Nanobody designs against an ArsR family transcriptional regulator

The target, an ArsR family transcriptional regulator from Candidatus Nanopusillus sp., or possibly one domain of it: MVRDLIMNILEEKREITLNELVKASKLHYGVLKRIIENLVMEGKVEIERKKNVHKQKKYELIVKLVT

The starting binder, a 126-residue nanobody: QVQLVESGGGLVQAGGSLRLSCAVSGRTSSIYNIGWFRQAPGKEREFVAGINILLDFTYVADSAKGRFTISRDNAKNSVYLQMDSLKPEDTALYYCAAQVRPRPGRLDSEGLYDYWGQGTQVTVSS

Folding the sequences together gives this model.
């Protein structure tokens, strides 16, 4: 299941940007986003806003495994 | 500090529609989730629908799926609950709530939410 792929990546990295997760999983963004939404709803994953130090007005989204 | 004020409740016949509003003020940039909960007399408060601000997705309780829609208007700092095909069982005091602190938990758990409005009454007659 692609959900298991995402969980395996998160178990290894603990936290990862959403963009990096797209690259690591090789999933279409829409598929990945739907999986992440379900994991967030279930309380298994958290999303945080992280300030991009190289782009003052931009934030990155960080995907974190809840332990 | 976040403040939430609900409005739009009222009396409606079964099969009718209502739109609830949740006006949000204060440190609104800190909000992770906004949810709607309801409590009927003699019952525990239950989750109805919610919206995740960072990913901009919605989630709806099974009892409301296909009938209720949650949305937001960033320009007005407001979140709406469109309620269609209303049933007498939907009669309750409806609250909006906001999560401001990061913490583990399901998005349909009231313990996730830090700030609560005073509620708006919805009464559906048969």
């Amino acid at each position: 299941m692609v959900r298991d792929l995402i969980m395996n990546i998160l178990e290894e990295k603990r936290e990862i940007t959403l963009n990096e997760l797209v690259k690591a999983s090789k999933l279409h963004y829409g598929v990945l986003k739907r999986i992440i939404e379900n994991l967030v709803m279930e309380g298994k994953v958290e999303i945080e806003r992280k300030k991009n130090v190289h782009k003052q007005k931009k934030y990155e989204l960080i995907v974190k495994l809840v332990t | 500090q976040v403040q939430l004020v609900e409005s739009g409740g009222g009396l409606v016949q079964a099969g009718g529609s209502l739109r609830l509003s949740c006006a949000v003020s204060g440190r609104t940039s800190s909000i992770y989730n906004i949810g709607w909960f309801r409590q009927a007399p003699g019952k525990e408060r239950e989750f109805v629908a919610g919206i995740n601000i960072l990913l901009d997705f919605t989630y709806v309780a099974d009892s409301a799926k296909g009938r209720f829609t949650i949305s937001r208007d960033n320009a007005k700092n407001s979140v709406y609950l469109q309620m269609d095909s209303l049933k007498p069982e939907d009669t309750a005091l409806y609250y909006c709530a906001a999560q401001v602190r990061p913490r583990p938990g399901r998005l349909d758990s009231e313990g996730l939410y830090d700030y609560w409005g005073q509620g708006t009454q919805v009464t559906v007659s048969s």

Residues are numbered sequentially along each chain, not by an antibody scheme. The structures, and the effect of every sequence change, came from computation rather than measurement.

The site spanned a target helix bearing K33, I36, E37, V40, M41 and E42, the loop residue G43, and a strand running from E46 to R49, with L61 and V66 nearby. It thus offered hydrophobic side chains bordered by charged ones.

In the starting model, the binder's CDR2 bridged helix and strand. L54 lay against target I47, E48 and R49, while L55 touched I47 and made a backbone hydrogen bond to K33. F57 rested on target E37 and V40, and Y59 on M41. From CDR3, R106 met target E42, D108 met M41, and L107 covered V40 and M41, with a main-chain hydrogen bond to the latter. In CDR1, S29 made a backbone hydrogen bond to target R49. This design served as the first lead.

1. Here's the takeaway for G105L: predicted binding deteriorated sharply. The binder's G105, in CDR3, had only grazed target V40 and G43, and with leucine there the model could not place the nanobody reliably. Glycine allows backbone angles that other residues resist, so this version of the loop may have been disturbed, but such faint contacts did not explain the loss. The starting design remained the lead.

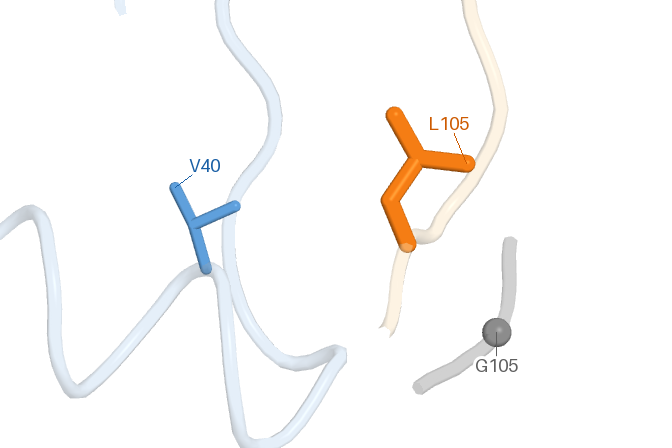
G105L beside target V40, with the old side chain in gray, the new one in orange and target residues in blue, as in all the close-ups. Here and below, any dashes link polar atoms that lie close in one sampled model; the discussion ignores those that don't recur across predictions.

2. Bearing the S29T/G105R substitutions, the binder was predicted to bind far less strongly, and both were dropped. Threonine added a branch at the CDR1 residue that had hydrogen-bonded to target R49, and arginine put a long, charged chain where glycine had skimmed V40 and G43. No trustworthy pose emerged, and the loss could not be assigned to either change.

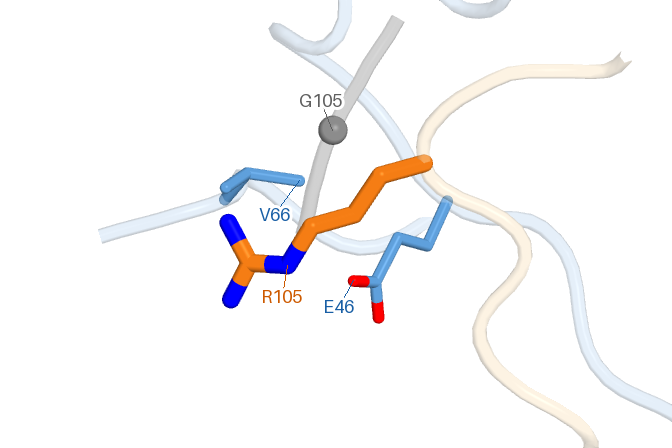
G105R, shown with target E46 and V66.

3. Modelled binding after G105T fell far below that of the current lead, which stayed in place. Threonine is much smaller than leucine or arginine, yet it too left the complex unresolved. A hydrophobic and a small polar replacement had now each failed alone, suggesting that the starting binder had little tolerance for a side chain near target V40 and G43.

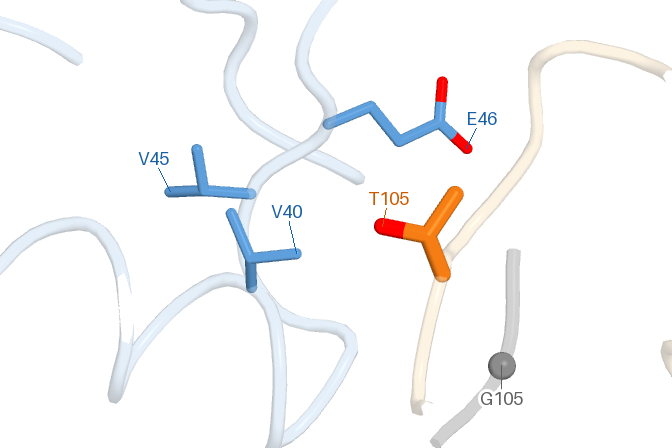
G105T laid onto the earlier design's pose, with target V40, V45 and E46.

4. The takeaway for N52L/F57Y/G105I was a steep drop in predicted binding, and none of the three was kept. Binder N52 in CDR2 and G105 had only brushed target V40, whereas F57 lay firmly on E37 and V40. Tyrosine preserved that ring but added a hydroxyl, which is costly to bury without a partner. With no dependable pose, and position 105 already sensitive, the individual effects were unknown.

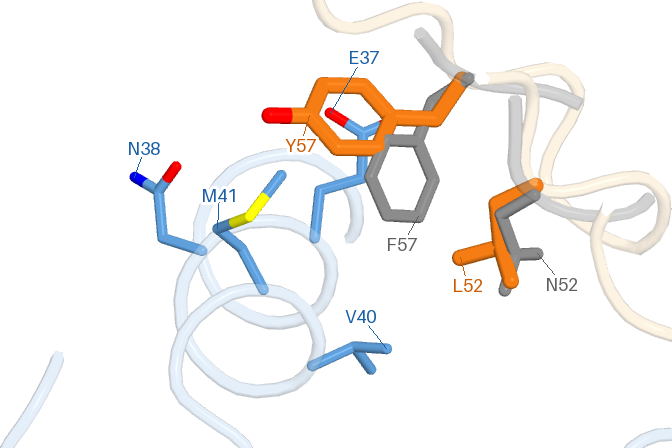
F57Y and N52L, with target E37, N38, V40 and M41.

5. Carrying F57I alone, the binder was expected to hold the target much more weakly, so phenylalanine stayed. Its ring had covered target E37 and V40, and with isoleucine the model found no convincing arrangement. Isoleucine is also hydrophobic, but it is shorter and branches close to the backbone. It probably could not reproduce the broad, flat contact with the helix.

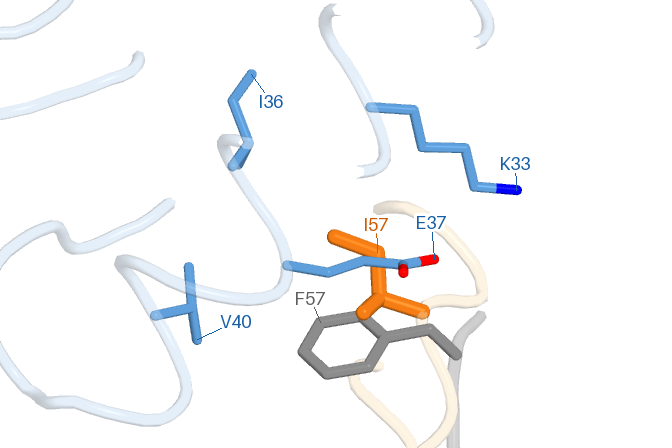
F57I, with target K33, I36, E37 and V40.

6. Computed binding after Y59E/P104Q deteriorated greatly, and the current lead was retained. Binder Y59 had leaned on target M41, and P104 in CDR3 had just reached E46 and V66. Glutamate replaced an aromatic partner for methionine with a negative charge near an already acidic helix, while glutamine removed proline's restraint on the loop. Either could account for the lack of a reliable pose.

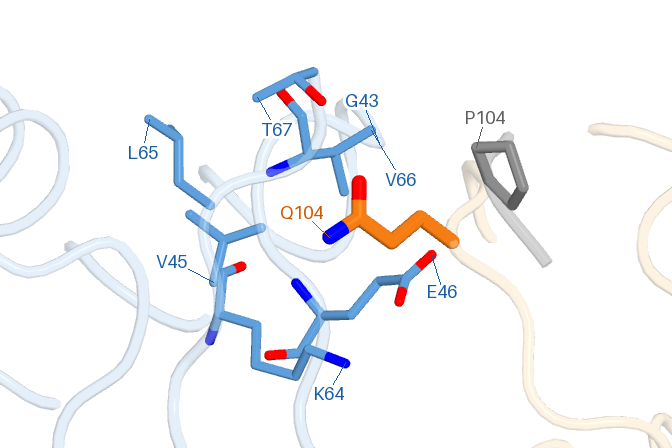
P104Q laid onto the earlier design's pose, among target residues including G43, E46 and V66.

7. For F57L, the verdict was a large predicted loss of binding, and the change was discarded. Leucine branches farther from the backbone than isoleucine, yet it also gave no credible complex. The two single changes together suggested that hydrophobicity was not enough over target E37 and V40, and that the size and shape of the phenyl ring mattered.

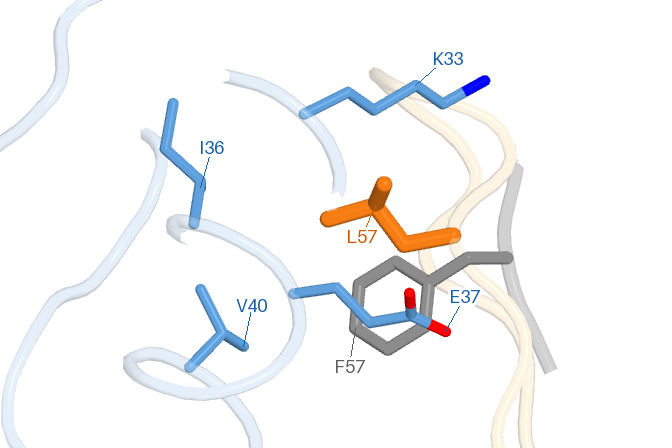
F57L, with target K33, I36, E37 and V40.

8. With F57M/P104Y, the binder was modelled as binding far less strongly, and the pair was set aside. Methionine offered a flexible chain in place of the ring on target E37 and V40, and tyrosine added bulk where proline had lightly touched E46 and V66. The binder's placement became uncertain. That fitted a preference for F57, although the lost proline may also have contributed.

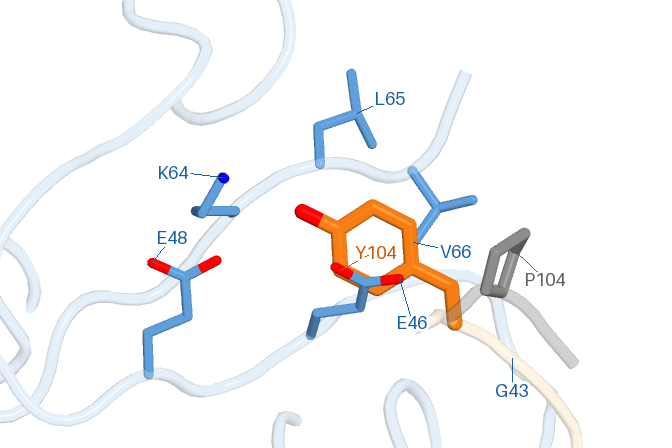
P104Y laid onto the earlier design's pose, with target residues including E46, E48 and V66.

9. Predicted binding after L55D/L107D dropped steeply, leaving the current lead unchanged. Binder L55 had covered target I47, and L107 had covered V40 and M41. Aspartate could in principle retain their backbone hydrogen bonds, but no reliable pose remained. The likely difficulty was burying carboxylates against hydrophobic surfaces flanked by glutamates, although the two positions were not tested separately.

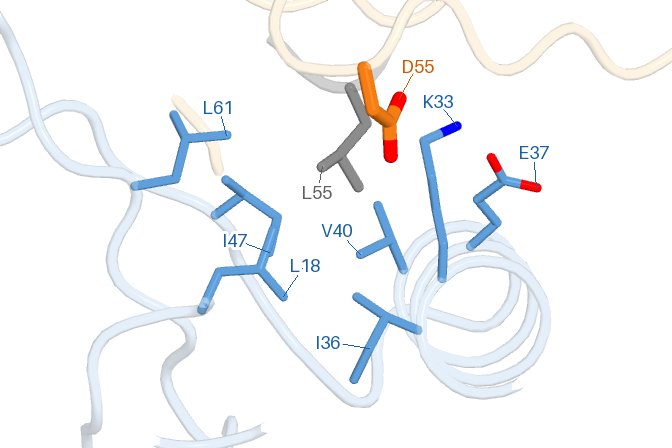
L55D laid onto the earlier design's pose, with target residues including K33, I36, I47 and L61.

10. Here's the takeaway for Y32R/L54I/R103K: predicted binding improved, and this design became the current lead. In CDR1, Y32 had grazed target I47, and arginine now grazed both I47 and E48. Binder I54 kept the leucine's contacts with target I47, E48 and R49, and K103 in CDR3 touched E46 as lightly as arginine had. The backbone hydrogen bond from binder L55 to target K33 disappeared. An added positive charge near the acidic strand was a plausible benefit, but the contacts did not clearly explain the gain or single out one change.

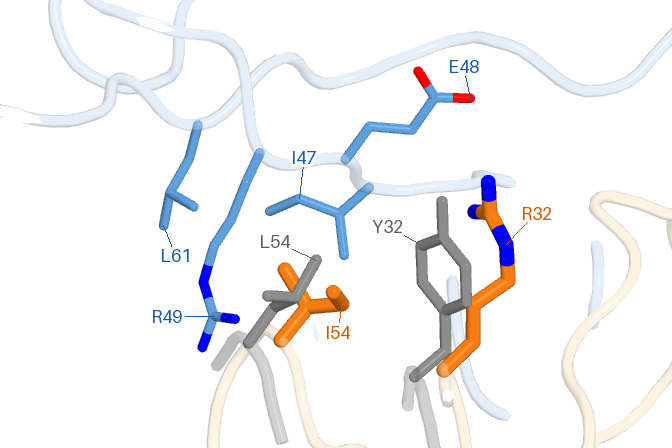
L54I and Y32R, with target I47, E48, R49 and L61.

11. Bearing L55Y/F57H/Y59F, the binder was predicted to bind much less strongly than the new lead, and all three were rejected. Tyrosine enlarged the residue on target I47, histidine put a smaller, polar ring over E37 and V40, and phenylalanine removed the hydroxyl from the residue on M41. The model settled on no dependable pose. Aromatic residues at all three CDR2 positions were therefore not sufficient, though the responsible change was unclear.

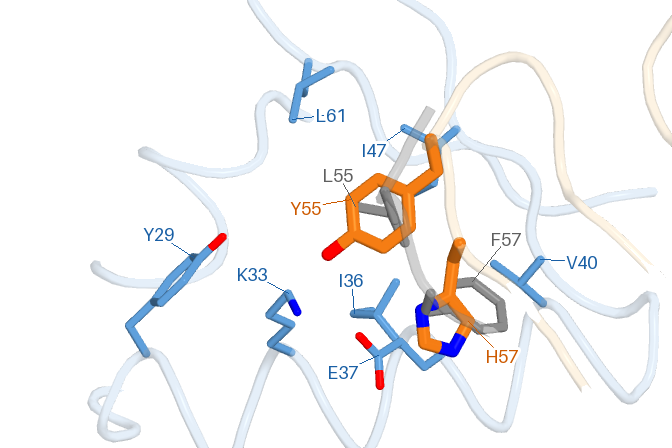
L55Y and F57H, with target residues including K33, E37, V40 and I47.

12. Modelled binding after N52L alone was far poorer, and asparagine was kept. Here there was a pose to inspect. Binder N52 had skimmed target V40 and I47, whereas leucine settled directly against V40, and binder I54 gained a contact with target L61. However, binder F57 lost its contact with V40. Leucine seemed to have taken surface from the ring, so an attractive new hydrophobic contact may have cost a more valuable one.

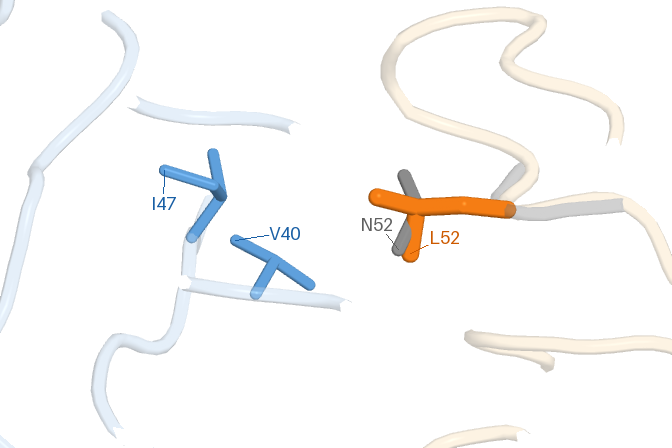
N52L, with target V40 and I47.

13. The takeaway for G105L, now made on the current lead, was stronger predicted binding, and it was carried forward. Glycine had lightly touched target V40 and G43, and leucine touched E42 and G43 just as lightly, so direct packing did not explain the gain. The same change had been very damaging in design 1. Its effect thus depended on the Y32R/L54I/R103K background, which perhaps positioned CDR3 so that it could accommodate a side chain.

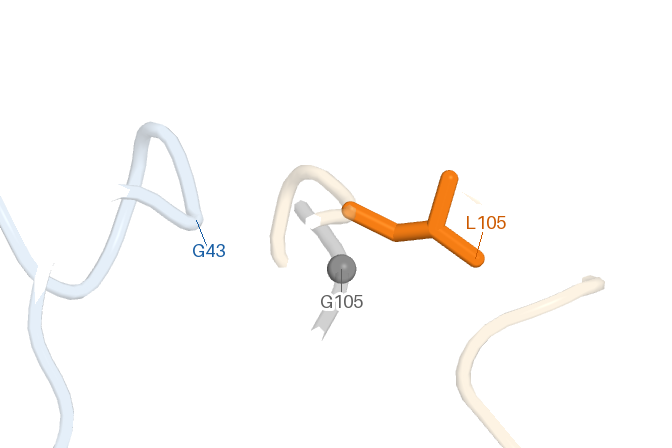
G105L, with target G43.

14. With the R32Y/K103R reversions, the binder was expected to bind far more weakly, and the current lead stood. In that lead's model, which now included L105, binder R32 formed salt bridges with target E46 and E48 and a hydrogen bond to the I47 backbone. K103 merely brushed target G43 and V66. Restoring the original residues left no reliable pose. Tyrosine cannot pair with two carboxylates as arginine can, making R32Y the likelier cause, though it was not isolated. The result also showed that L54I by itself did not make L105 acceptable.

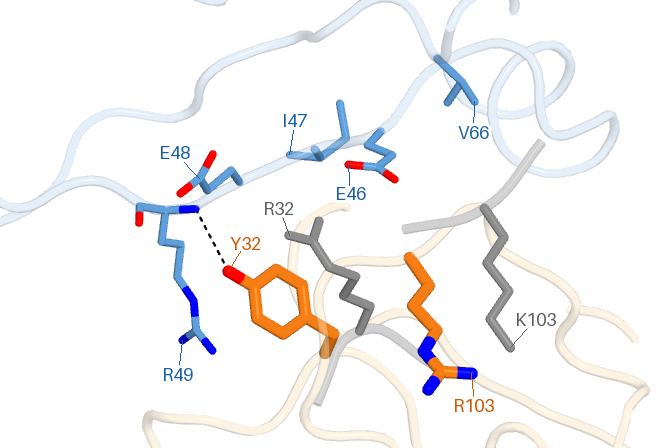
R32Y and K103R, with target E46, I47, E48, R49 and V66.

15. Predicted binding after L55M/L107V improved, making this design the current lead. Binder M55 kept the contact with target I47 and also reached K33, presumably helped by its longer, unbranched chain. The smaller V107 preserved both the packing on target V40 and M41 and the main-chain hydrogen bond to M41. Binder F57 extended onto target K33 and I36, and Y59 gained a hydrogen bond to the E37 backbone, while I54 lost contact with E48. The pair appeared to seat CDR2 more closely against the helix, but neither change could be credited alone.

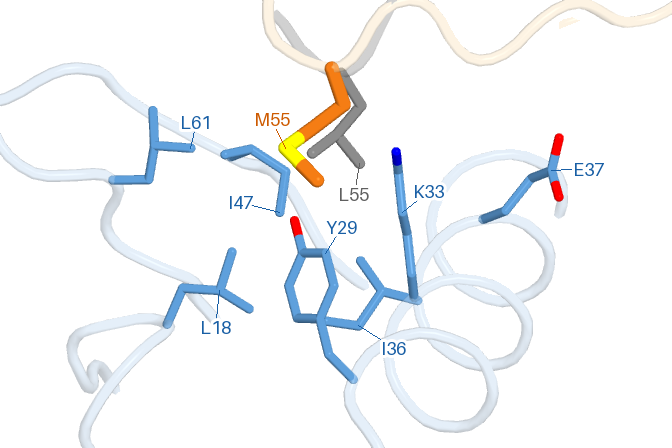
L55M, with target residues including K33, I36, I47 and L61.

16. For F57I/T58I/P104T, the outcome was a large fall in computed binding, and the changes were not retained. Binder F57 now spanned target K33, I36, E37 and V40, its neighbor T58 only grazed E37, and P104 rested on V66. The variant could not be placed with confidence. Losing the ring was a likely contributor, given design 5, but replacing the proline also put a CDR3 contact at risk.

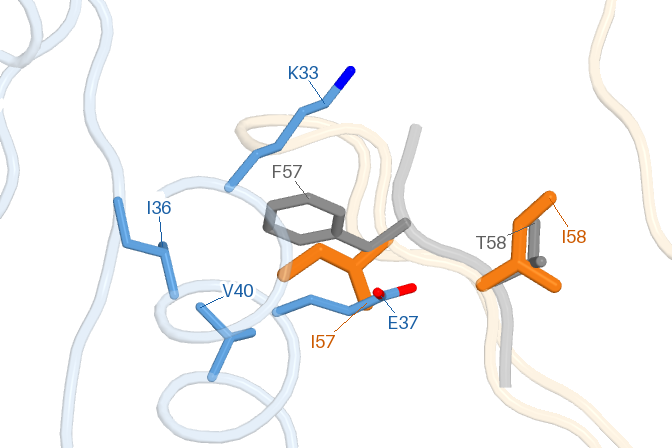
F57I and T58I laid onto the earlier design's pose, with target K33, I36, E37 and V40.

17. Bearing I54W/P102R/R106F, the binder was predicted to bind far less strongly, and the current lead was kept. Binder I54 had sat against target I47, with P102 on E46 and R106 on E42. Tryptophan may have been too bulky, and phenylalanine removed a positive charge beside a glutamate. Arginine at 102 offered a partner for target E46, but at the price of another CDR3 proline. Without a credible pose, these possibilities could not be separated.

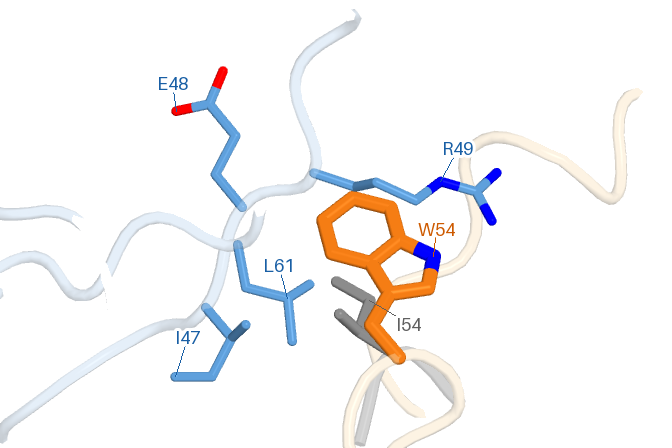
I54W, with target I47, E48, R49 and L61.

The best overall was design 15, carrying Y32R/L54I/L55M/R103K/G105L/L107V. Its interface was modelled with confidence, and its predicted binding was far better than that of the starting nanobody.

Its sequence: QVQLVESGGGLVQAGGSLRLSCAVSGRTSSIRNIGWFRQAPGKEREFVAGINIIMDFTYVADSAKGRFTISRDNAKNSVYLQMDSLKPEDTALYYCAAQVRPKPLRVDSEGLYDYWGQGTQVTVSS

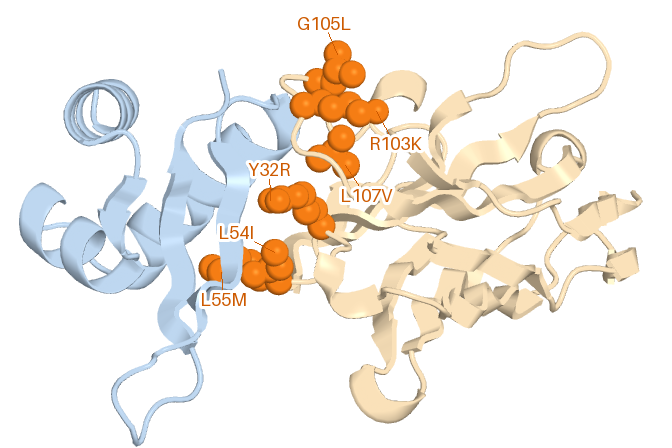
The whole final complex, with the target in pale blue, the binder in pale orange and the side chains that differ from the start as orange spheres.

On the target's helix, the predictions favored a broad, largely hydrophobic cover. The clearest preference was for binder F57, lying across target K33, I36, E37 and V40. Beside it, the best design used a flexible M55 on target K33 and I47, and Y59 on E37 and M41, with a hydrogen bond to the E37 backbone. A compact aliphatic residue at binder position 107 covered target V40 and M41 and bonded to the M41 main chain, with D108 also against M41 and R106 against E42.

On the strand, they favored an aliphatic residue at binder position 54 against target I47, and positive or hydrogen-bonding partners for the glutamates. Binder R32 bridged target E46 and E48, and Q99 hydrogen-bonded to E46, while P102 and P104 rested on E46 and V66. The binder's framework R72 remained close to target R49, a potentially unfavorable pairing of like charges that no design tested.

The predictions argued against aliphatic replacements for F57 and against leucine at 52, which appeared to compete with it. On weaker evidence from combined changes, they also disfavored acidic residues at 55, 59 and 107, a bulky residue at 54, and loss of the CDR3 prolines. Leucine at 105 was favored only with R32 and K103 present, so it is best carried together with them.